# Fitting a minibinder to a legume MATH domain-containing protein

The surface this binder covers, on a MATH domain-containing protein from the Fabaceae, has two parts. One is made of strands and loops, with exposed aromatic rings and backbone groups available for hydrogen bonding. The other is largely helical, with a pair of tryptophans and charged residues nearby.

Target sequence: MDNQKGTSISFETFTWKIENFSKQNTKKLQSKAFRIRGYKWRIRLYPIMKNVDHFSLYLMIADSLPPYGWNRNTYFKLALVNQLDVNKSVVKETQQKFNGGYRSWGSSFVNLSDFYDSKQGYLVNDTCIIEAHVCVSDLSTLEVEANNLNKITPTKDSKLGDQAASNSESTQQEDDKETETEISDESETLSSSTCGSSQTEGEVQSSDLTLKDLLDLASLGKEEAAFVPLLEEACIWHPSLIRSQRKSSRWFKLWAFTSLGQVLHLLKTSKVKDMNEDACNRLRGLWEELVKHSGFQLSWLEPYVQSALGMEAHLDKTGEVNKLKDSVVALEIKMKKLRGELEAAEAEFEVARRALTEARKGFIEMDLSADLGYAMF

The starting minibinder, 67 residues long: FFPFPEADNDEEEDRNRELFMEALKIFKRFFRRRTGRDADDEEITRVFFPGAFDEDADGDFFLPFLQ

Co-folded model of the target and the binder:
């Protein structure tokens, strides 16, 4: 059933006009708090983010509320107004549950290059206009309709649930359903034997967990099967790998362990000659992502990764050494040739010198310009 | 739409946001490589913000490296 068909939704609007935008703190900007139907809100803007090239807006709770025990299901729109053509305004609409853990919700709106392009219409005369449209209708009505579609346990509303299936609904059906759902959802841990017992949860089972309890082997690709023995060995020697991933999502576990497996497999199977620039770049990238985001304690592995990354310099040095060896050999050959030419020239010189000596034997050189010596006197 | 990874001070919030955006980029690439499609916002939220869809749960911001 369409929840909106029987309910009138009325948005109240707050407009945030940011003048002299270029002179503002470009890292983060906040609006003043504004009130819609007695609730206080704030808009936060991230015009520039490291490694992110999108303009982002968030709607925030501005009321002083405790860290627990409340929620506020809110239907809202955030708009980056196009001042040259209102039809090109970027408007994003959502319904989100604000609570103590998630007090703000937001999205990316435009590329920064488009935002700062004066021809696009979002920043005109150094002025940016942002709107928040927040629903003022009864949010409980929307939540109740969603709950009616779900199998809501009577324990949430004792008035109706208790009457219809008092004790049996609040204890039997929910327990059975949740137990089966828990077993299905918790199948990652393979704890099928725990369906009758509520005791075996907790730290003891955690200390007995293995890789197969955390990692869904059916999700592995063909090439990733080779990672499993390496990962199992690593988890035996470094139980912190298992502990760090106990609470992570199925998708996060899959990423973390397959990424680690890829590093281990590369280190196991690569040879020095394989660690060229491309291989080192791939390993470096994968390693940096793991260290920064996986949550694994990887200090035990780092020396091996750094050693492998260092092999590119070794390959370069080996090539340099070989070139120098070739140069030495070439020069040795050249020197031998020149020495032979020198020896031949020396032999020619000695032949000529001896021929001159022989030609001079018994011969006294005379000045050809000398007078013949006729005199009287 | 995603929640903002709030913290006790502005410096920590900036760090958490940077880390989330970097991790999101990694996850999107990983998910696309494995499935051939893009993850939707609900799938992403379930990975990084467990409990965001629970009616009365306190939502913990969850980046696994915030151990």
């Amino acid at each position: 059933m369409d929840n909106q068909k029987g309910t009138s939704i009325s948005f109240e609007t707050f407009t945030w006009k940011i003048e002299n935008f270029s002179k503002q703190n470009t890292k983060k900007l906040q609006s003043k708090a504004f009130r819609i139907r007695g609730y206080k809100w704030r808009i936060r803007l991230y015009p520039i983010m490291k490694n992110v090239d999108h303009f982002s807006l968030y709607l925030m709770i501005a009321d002083s509320l405790p860290p627990y025990g409340w929620n506020r299901n809110t239907y809202f729109k955030l708009a980056l107004v196009n001042q040259l053509d209102v039809n090109k305004s970027v408007v994003k609409e959502t319904q989100q549950k604000f609570n103590g853990g998630y007090r703000s919700w937001g999205s990316s709106f435009v590329n920064l290059s488009d935002f700062y392009d004066s021809k696009q219409g979002y920043l005109v005369n150094d002025t940016c206009i942002i709107e928040a449209h927040v629903c003022v209708s009864d949010l409980s009505t929307l939540e109740v309709e969603a709950n009616n579609l779900n199998k809501i346990t009577p324990t949430k509303d004792s008035k109706l649930g208790d009457q219809a299936a008092s004790n049996s609904e609040s204890t039997q059906q929910e327990d059975d359903k949740e137990t089966e759902t828990e077993i299905s959802d918790e199948s990652e841990t393979l704890s099928s034997s725990t369906c009758g017992s509520s005791q075996t949860e907790g730290e003891v089972q955690s200390s007995d967990l293995t890789l197969k309890d955390l990692l869904d082997l059916a999700s592995l690709g063909k090439e990733e099967a080779a990672f499993v023995p390496l990962l199992e060995e690593a988890c035996i020697w470094h139980p912190s790998l298992i502990r760090s991933q106990r609470k992570s999502s199925r998708w996060f576990k899959l990423w973390a362990f397959t990424s680690l497996g890829q590093v281990l497999h590369l280190l196991k199977t690569s040879k020095v000659k394989d660690m060229n620039e491309d291989a080192c770049n791939r390993l470096r990238g994968l390693w940096e992502e793991l260290v920064k985001h996986s949550g694994f304690q990887l200090s035990w592995l780092e020396p091996y990764v750094q050693s492998a990354l260092g092999m590119e310099a070794h390959l370069d040095k080996t090539g340099e050494v070989n070139k120098l060896k070739d140069s030495v050999v070439a020069l040795e050959i050249k020197m031998k040739k020149l020495r032979g030419e020198l020896e031949a020239a020396e032999a020619e010189f000695e032949v000529a010198r001896r021929a001159l000596t022989e030609a001079r034997k018994g011969f006294i050189e005379m000045d050809l310009s000398a007078d013949l010596g006729y005199a009287m006197f | 739409f995603f929640p903002f990874p709030e913290a006790d001070n502005d410096e920590e919030e900036d760090r958490n946001r940077e880390l989330f955006m970097e991790a999101l980029k990694i996850f999107k690439r990983f998910f696309r490589r494995r499935t051939g499609r893009d993850a939707d916002d609900e799938e992403i939220t379930r990975v990084f913000f467990p409990g965001a869809f629970d009616e009365d749960a306190d939502g913990d911001f969850f980046l696994p490296f915030l151990q």

All the structures and binding outcomes here are computer predictions, not laboratory measurements.

At the start, the binder's opening loop forms backbone hydrogen bonds with target Ser104 and Gly106. Its first helix runs from target Arg44 and Tyr46 across to Trp251 and Trp255. Each design below mutates the running best, which is initially this starting binder.

## F61A

Compared with the running best, does F61A improve predicted binding? No, the two are on a par, so the mutation is not kept.

Binder Phe61 sits in a loop and has no consistent partner on the target, while alanine only grazes target Tyr102. The binder shifts, and the backbone of its Gly51 gains a hydrogen bond to that tyrosine. The ring was probably contributing little to the interface.

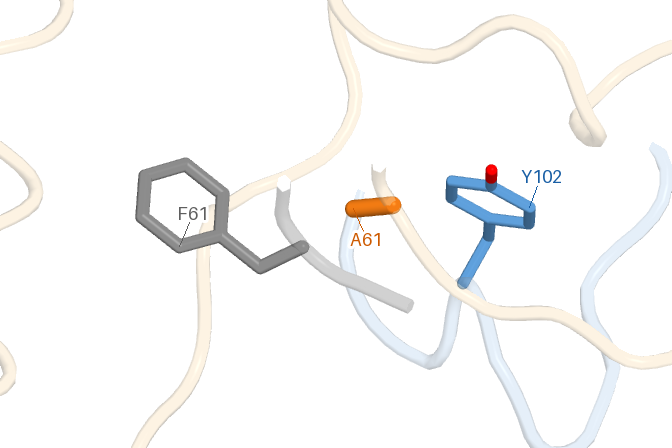
F61A beside target Tyr102, with the old side chain in gray, the new one in orange and the target in blue. Each close-up shows one of several predicted models, with close polar atoms joined by dashes; the text counts only contacts that most of the models share.

## R17F

Is predicted binding preserved with R17F? It is preserved and improved, and this design becomes the running best.

In the binder's first helix, Arg17 lies against target Tyr46 and Met49 and hydrogen bonds to Ser56. Phenylalanine gives up that bond, keeps both packing partners and adds target Tyr58. The pose adjusts, and binder Glu6 gains a hydrogen bond to the backbone of target Arg103. A patch of two tyrosines and a methionine plausibly suits an aromatic ring better than a charged group, which is costly to remove from water.

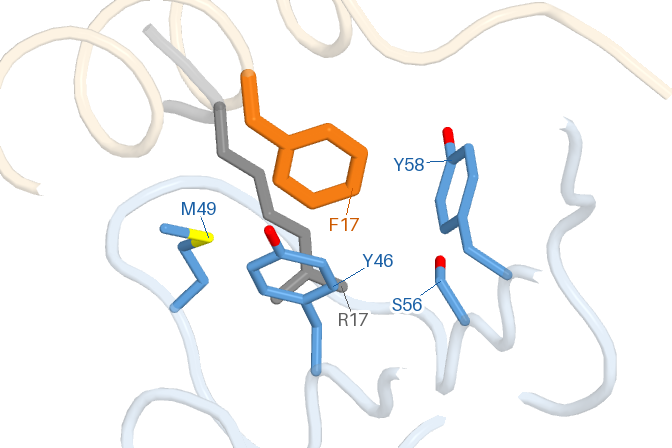
R17F among target Tyr46, Met49, Ser56 and Tyr58.

## F2Y and D14E

Is the pairing of F2Y and D14E an upgrade? No, it is predicted to be more of a sidegrade, and the running best stays as it is.

Tyrosine at binder position 2 keeps the backbone bond to target Gly106 and adds a hydrogen bond to Ser108. In the first helix, Glu14 rests against target Lys27 and Met49 as Asp14 does, retaining the salt bridge to Lys27 but not the one to Lys28. Binder Glu13 picks up that lysine, while binder Glu6 loses hold of target Arg103. These gains and losses may simply cancel.

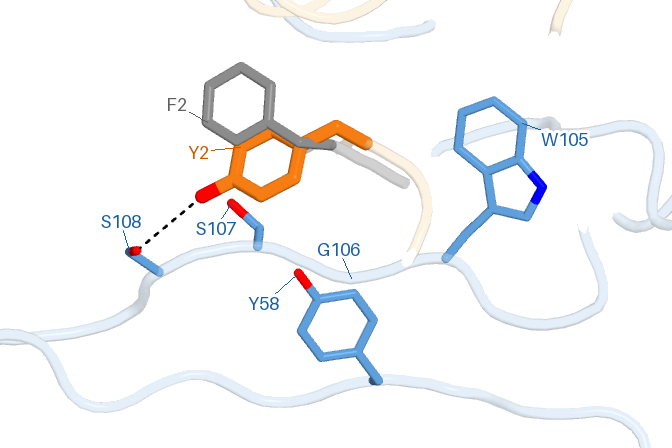
F2Y with target Tyr58, Trp105, Gly106, Ser107 and Ser108.

## F65L

Does the F65L version improve on the running best? No, modelled binding is about level, so Phe65 stays.

In the running best, this loop residue near the binder's end leans on target Phe252. Leucine meets target His293 instead, apparently exchanging one packing contact for another of similar worth.

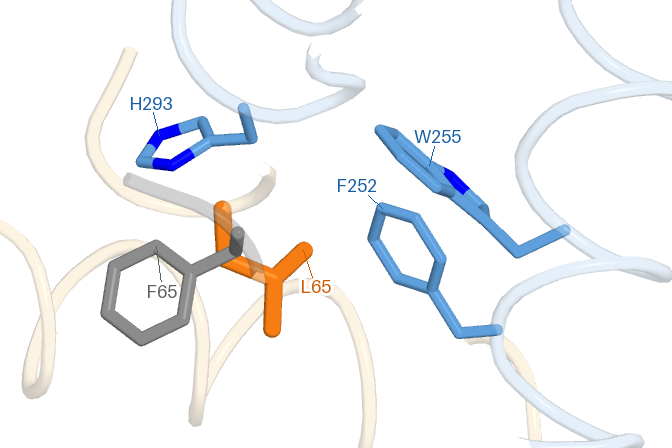
F65L near target Phe252, Trp255 and His293.

## R34Q

Does binding hold up in the R34Q variant? Yes, it is essentially preserved in the prediction, though without a gain the mutation is left behind.

Arg34, in the binder's first helix, forms a salt bridge with target Glu224, hydrogen bonds to the backbone of Ser219 and lies along Trp251 and Leu254. Glutamine, in a shifted pose, makes only a hydrogen bond to Glu224. The contacts do not explain why so much can go at so little cost.

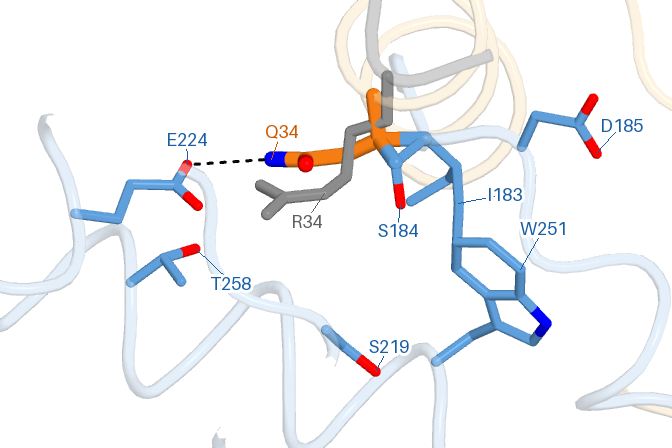
R34Q with target residues including Ser219, Glu224, Trp251 and Thr258.

## K25R

Is K25R a step up? No, the computed result is a step sideways, and lysine remains.

At this stage, Lys25 in the binder's first helix only brushes target Asn51 and Asp53, and arginine finds no lasting partner. Binder Asp10 and Glu13 gain contacts with target Lys28, to no evident benefit. Swapping one positive side chain for another probably matters little where neither is firmly engaged.

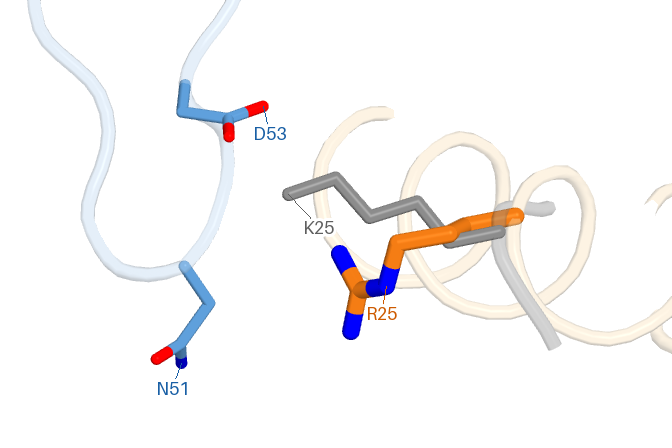
K25R beside target Asn51 and Asp53.

## F4M and E6S

Set against the running best, do F4M and E6S together improve binding? No, it is expected to be comparable, and neither is carried forward.

Both lie in the binder's opening loop. Methionine reproduces the packing of Phe4 against target Tyr46 and Tyr58, along with its backbone bond to Ser104, which suggests that a flexible nonpolar chain can stand in for the ring. Serine loses the hydrogen bond and packing that Glu6 makes with target Arg103 and just reaches Gly101, a loss the pair tolerates.

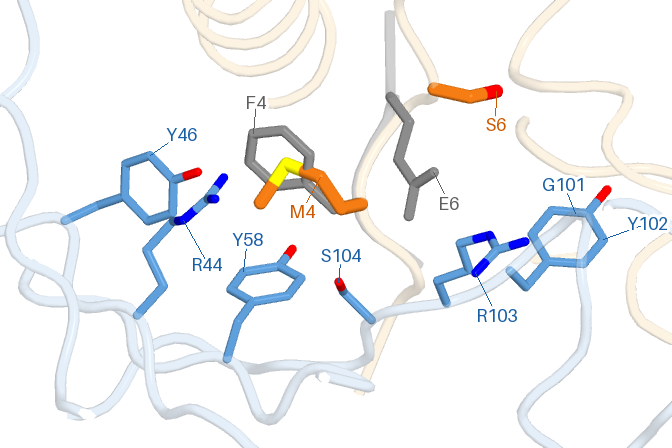
F4M and E6S with target residues including Tyr46, Tyr58, Gly101, Arg103 and Ser104.

## F2Y and F27L

Is binding retained with F2Y and F27L? It is predicted to be retained and improved, so both mutations join R17F in the running best.

Binder Tyr2 keeps the backbone bond to target Gly106, and this time it both packs against and hydrogen bonds to Tyr58. In the first helix, Phe27 touches target Trp251, whereas Leu27 settles against Phe252 and Trp255. The binder moves, forming hydrogen bonds from its Asp14, Asp41 and Phe48 backbone to target Tyr46, Ser108 and Ser249, respectively. Its Phe49 stops packing against target Tyr102.

The smaller, branched leucine may let the helix seat differently among the target's rings. Because the mutations arrive together, however, neither can claim the gain alone.

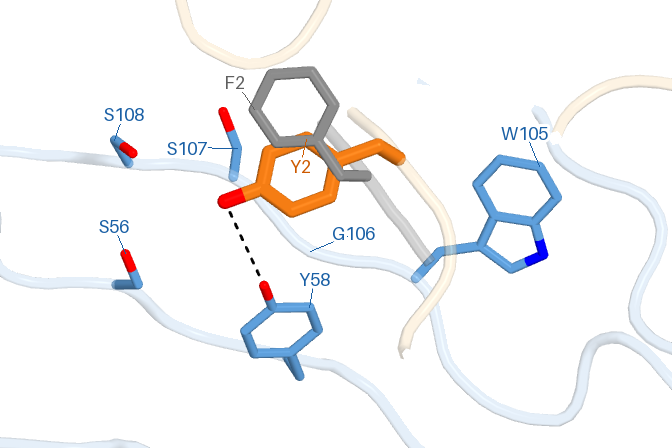
F2Y with target residues including Ser56, Tyr58, Trp105 and Gly106.

## K25R and L27F

Do K25R and L27F make an upgrade? No, they make a predicted downgrade, and both are discarded.

Binder Lys25 now has a salt bridge to target Asp53, and arginine pairs with target Glu289 instead. Phenylalanine at position 27 leaves target Phe252 and Trp255 and returns to Trp251. The pose shifts, and although some contacts appear elsewhere, binder Asp14 and Asp41 lose their recently gained hydrogen bonds.

Since K25R alone made little difference earlier, losing Leu27 is the likelier cause. That remains an inference, because Lys25 had no salt bridge to lose in the earlier design.

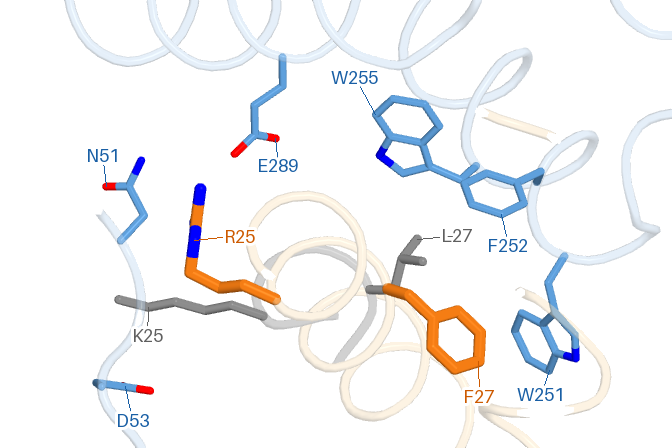
K25R and L27F with target Asn51, Asp53, Trp251, Phe252, Trp255 and Glu289.

## K25E

Is the K25E version predicted to bind better than the running best? No, it comes out about the same, and Lys25 is retained.

Reversing the charge replaces the salt bridge to target Asp53 with two negative groups close together. Glutamate does pack against target Val52, and binder Met21 gains contact with target Met49. The added packing may offset the repulsion, or water may screen these charges enough that they count for little.

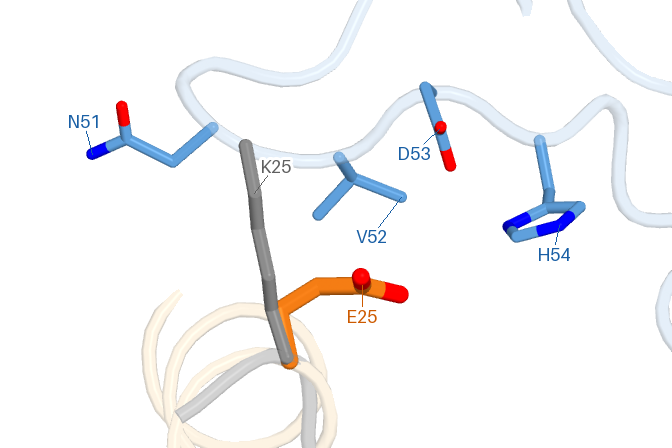
K25E alongside target Asn51, Val52, Asp53 and His54.

## E55Y

Is binding maintained with E55Y? Yes, modelled binding is essentially unchanged, and the running best keeps its glutamate.

Glu55, in the binder's last loop, forms a salt bridge with target Lys97. Tyrosine instead hydrogen bonds to target Gln96 and lies against Lys97, Tyr102 and Trp105. The broader contact seems only to repay the lost charge pair.

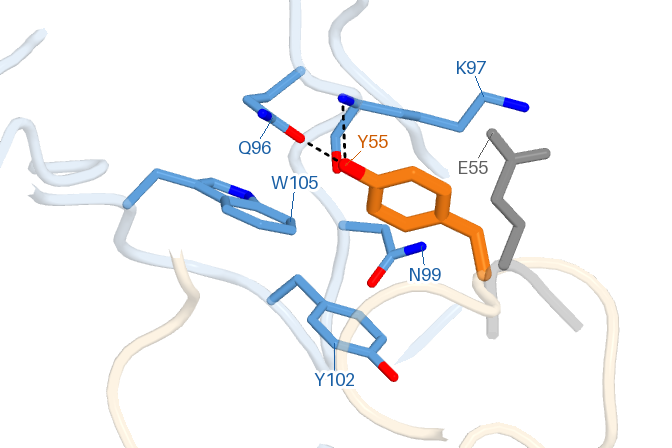
E55Y among target Gln96, Lys97, Asn99, Tyr102 and Trp105.

## E18R

Does E18R count as an upgrade? No, it is computed to be a downgrade, so Glu18 stays.

From the binder's first helix, Glu18 forms a salt bridge with target Lys27 and rests on Met49. Arginine holds no stable contact. As the binder shifts, its Tyr2 loses packing with target Tyr58, and its Asp14 and Ala52 lose hydrogen bonds to target Tyr46 and Tyr102. A positive side chain is probably unwelcome near the target's lysines, and the disturbance appears to spread along the interface.

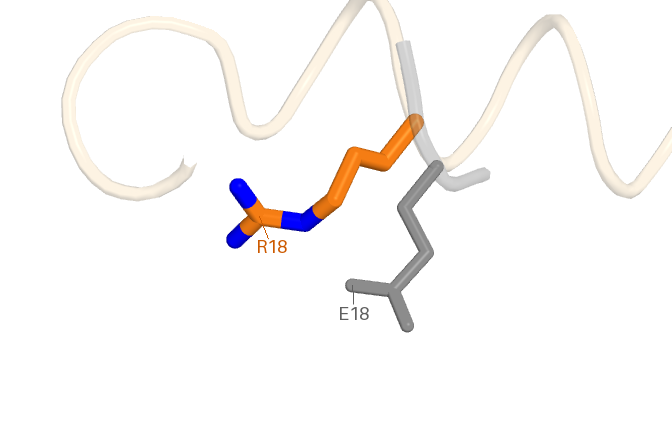
E18R with the old binder laid onto the new pose and no target residue near enough to draw.

## Y2H

Compared with the running best, does Y2H improve binding? No, the prediction is on a par, and tyrosine is kept.

In the binder's opening loop, histidine repeats tyrosine's packing and hydrogen bond with target Tyr58, as well as its backbone bond to Gly106. Binder Asp14 loses its hydrogen bond to target Tyr46 with no clear penalty. Either polar ring seems able to fill this role.

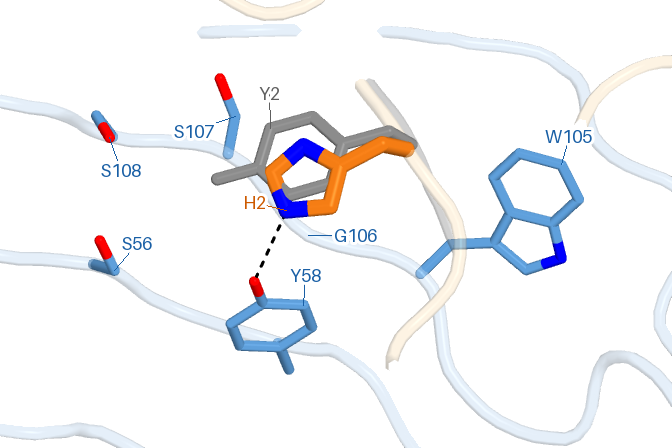
Y2H with target residues including Ser56, Tyr58, Trp105 and Gly106.

## What this target wants from a binder

The best design overall carries F2Y, R17F and F27L, and its predicted binding is far better than that of the starting binder.

Final sequence: FYPFPEADNDEEEDRNFELFMEALKILKRFFRRRTGRDADDEEITRVFFPGAFDEDADGDFFLPFLQ

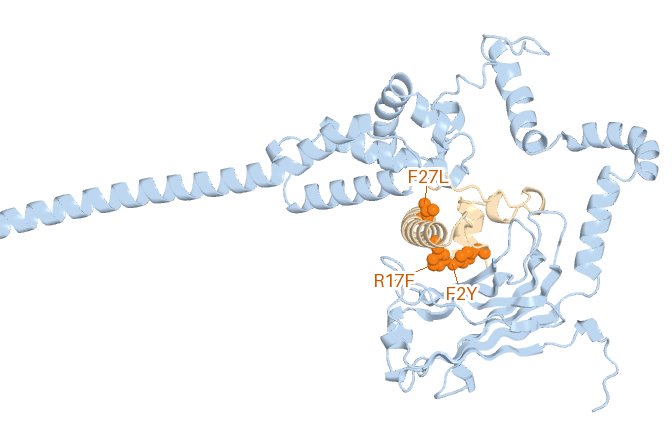
The whole final complex, with the target in pale blue, the binder in pale orange and the side chains changed by F2Y, R17F and F27L as orange spheres.

On the target's strands, the predictions favor a binder loop that pairs its backbone with Ser104 and Gly106. Binder Phe1 packs broadly here, while positions 2, 4 and 17 gather around target Tyr58. Position 17 does better with an aromatic ring than with arginine, and position 2 accepts tyrosine or histidine. Position 4 tolerates nonpolar methionine, at least alongside E6S.

On the helical side, the favored design covers target Trp251, Phe252 and Trp255 with hydrophobic side chains, including binder Ile26, Leu27, Phe30, Phe31 and Phe48. Leucine appears preferable to phenylalanine at position 27, though that evidence comes only from paired mutations.

Among the charges, the predictions favor glutamate at binder position 18, facing target Lys27, while the salt bridges from positions 25, 34 and 55 can each be traded with little effect. They argue against arginine at 17 or 18, and against combining Arg25 with Phe27. They also caution against choosing a side chain for its extra contacts alone, since those do not always improve modelled binding.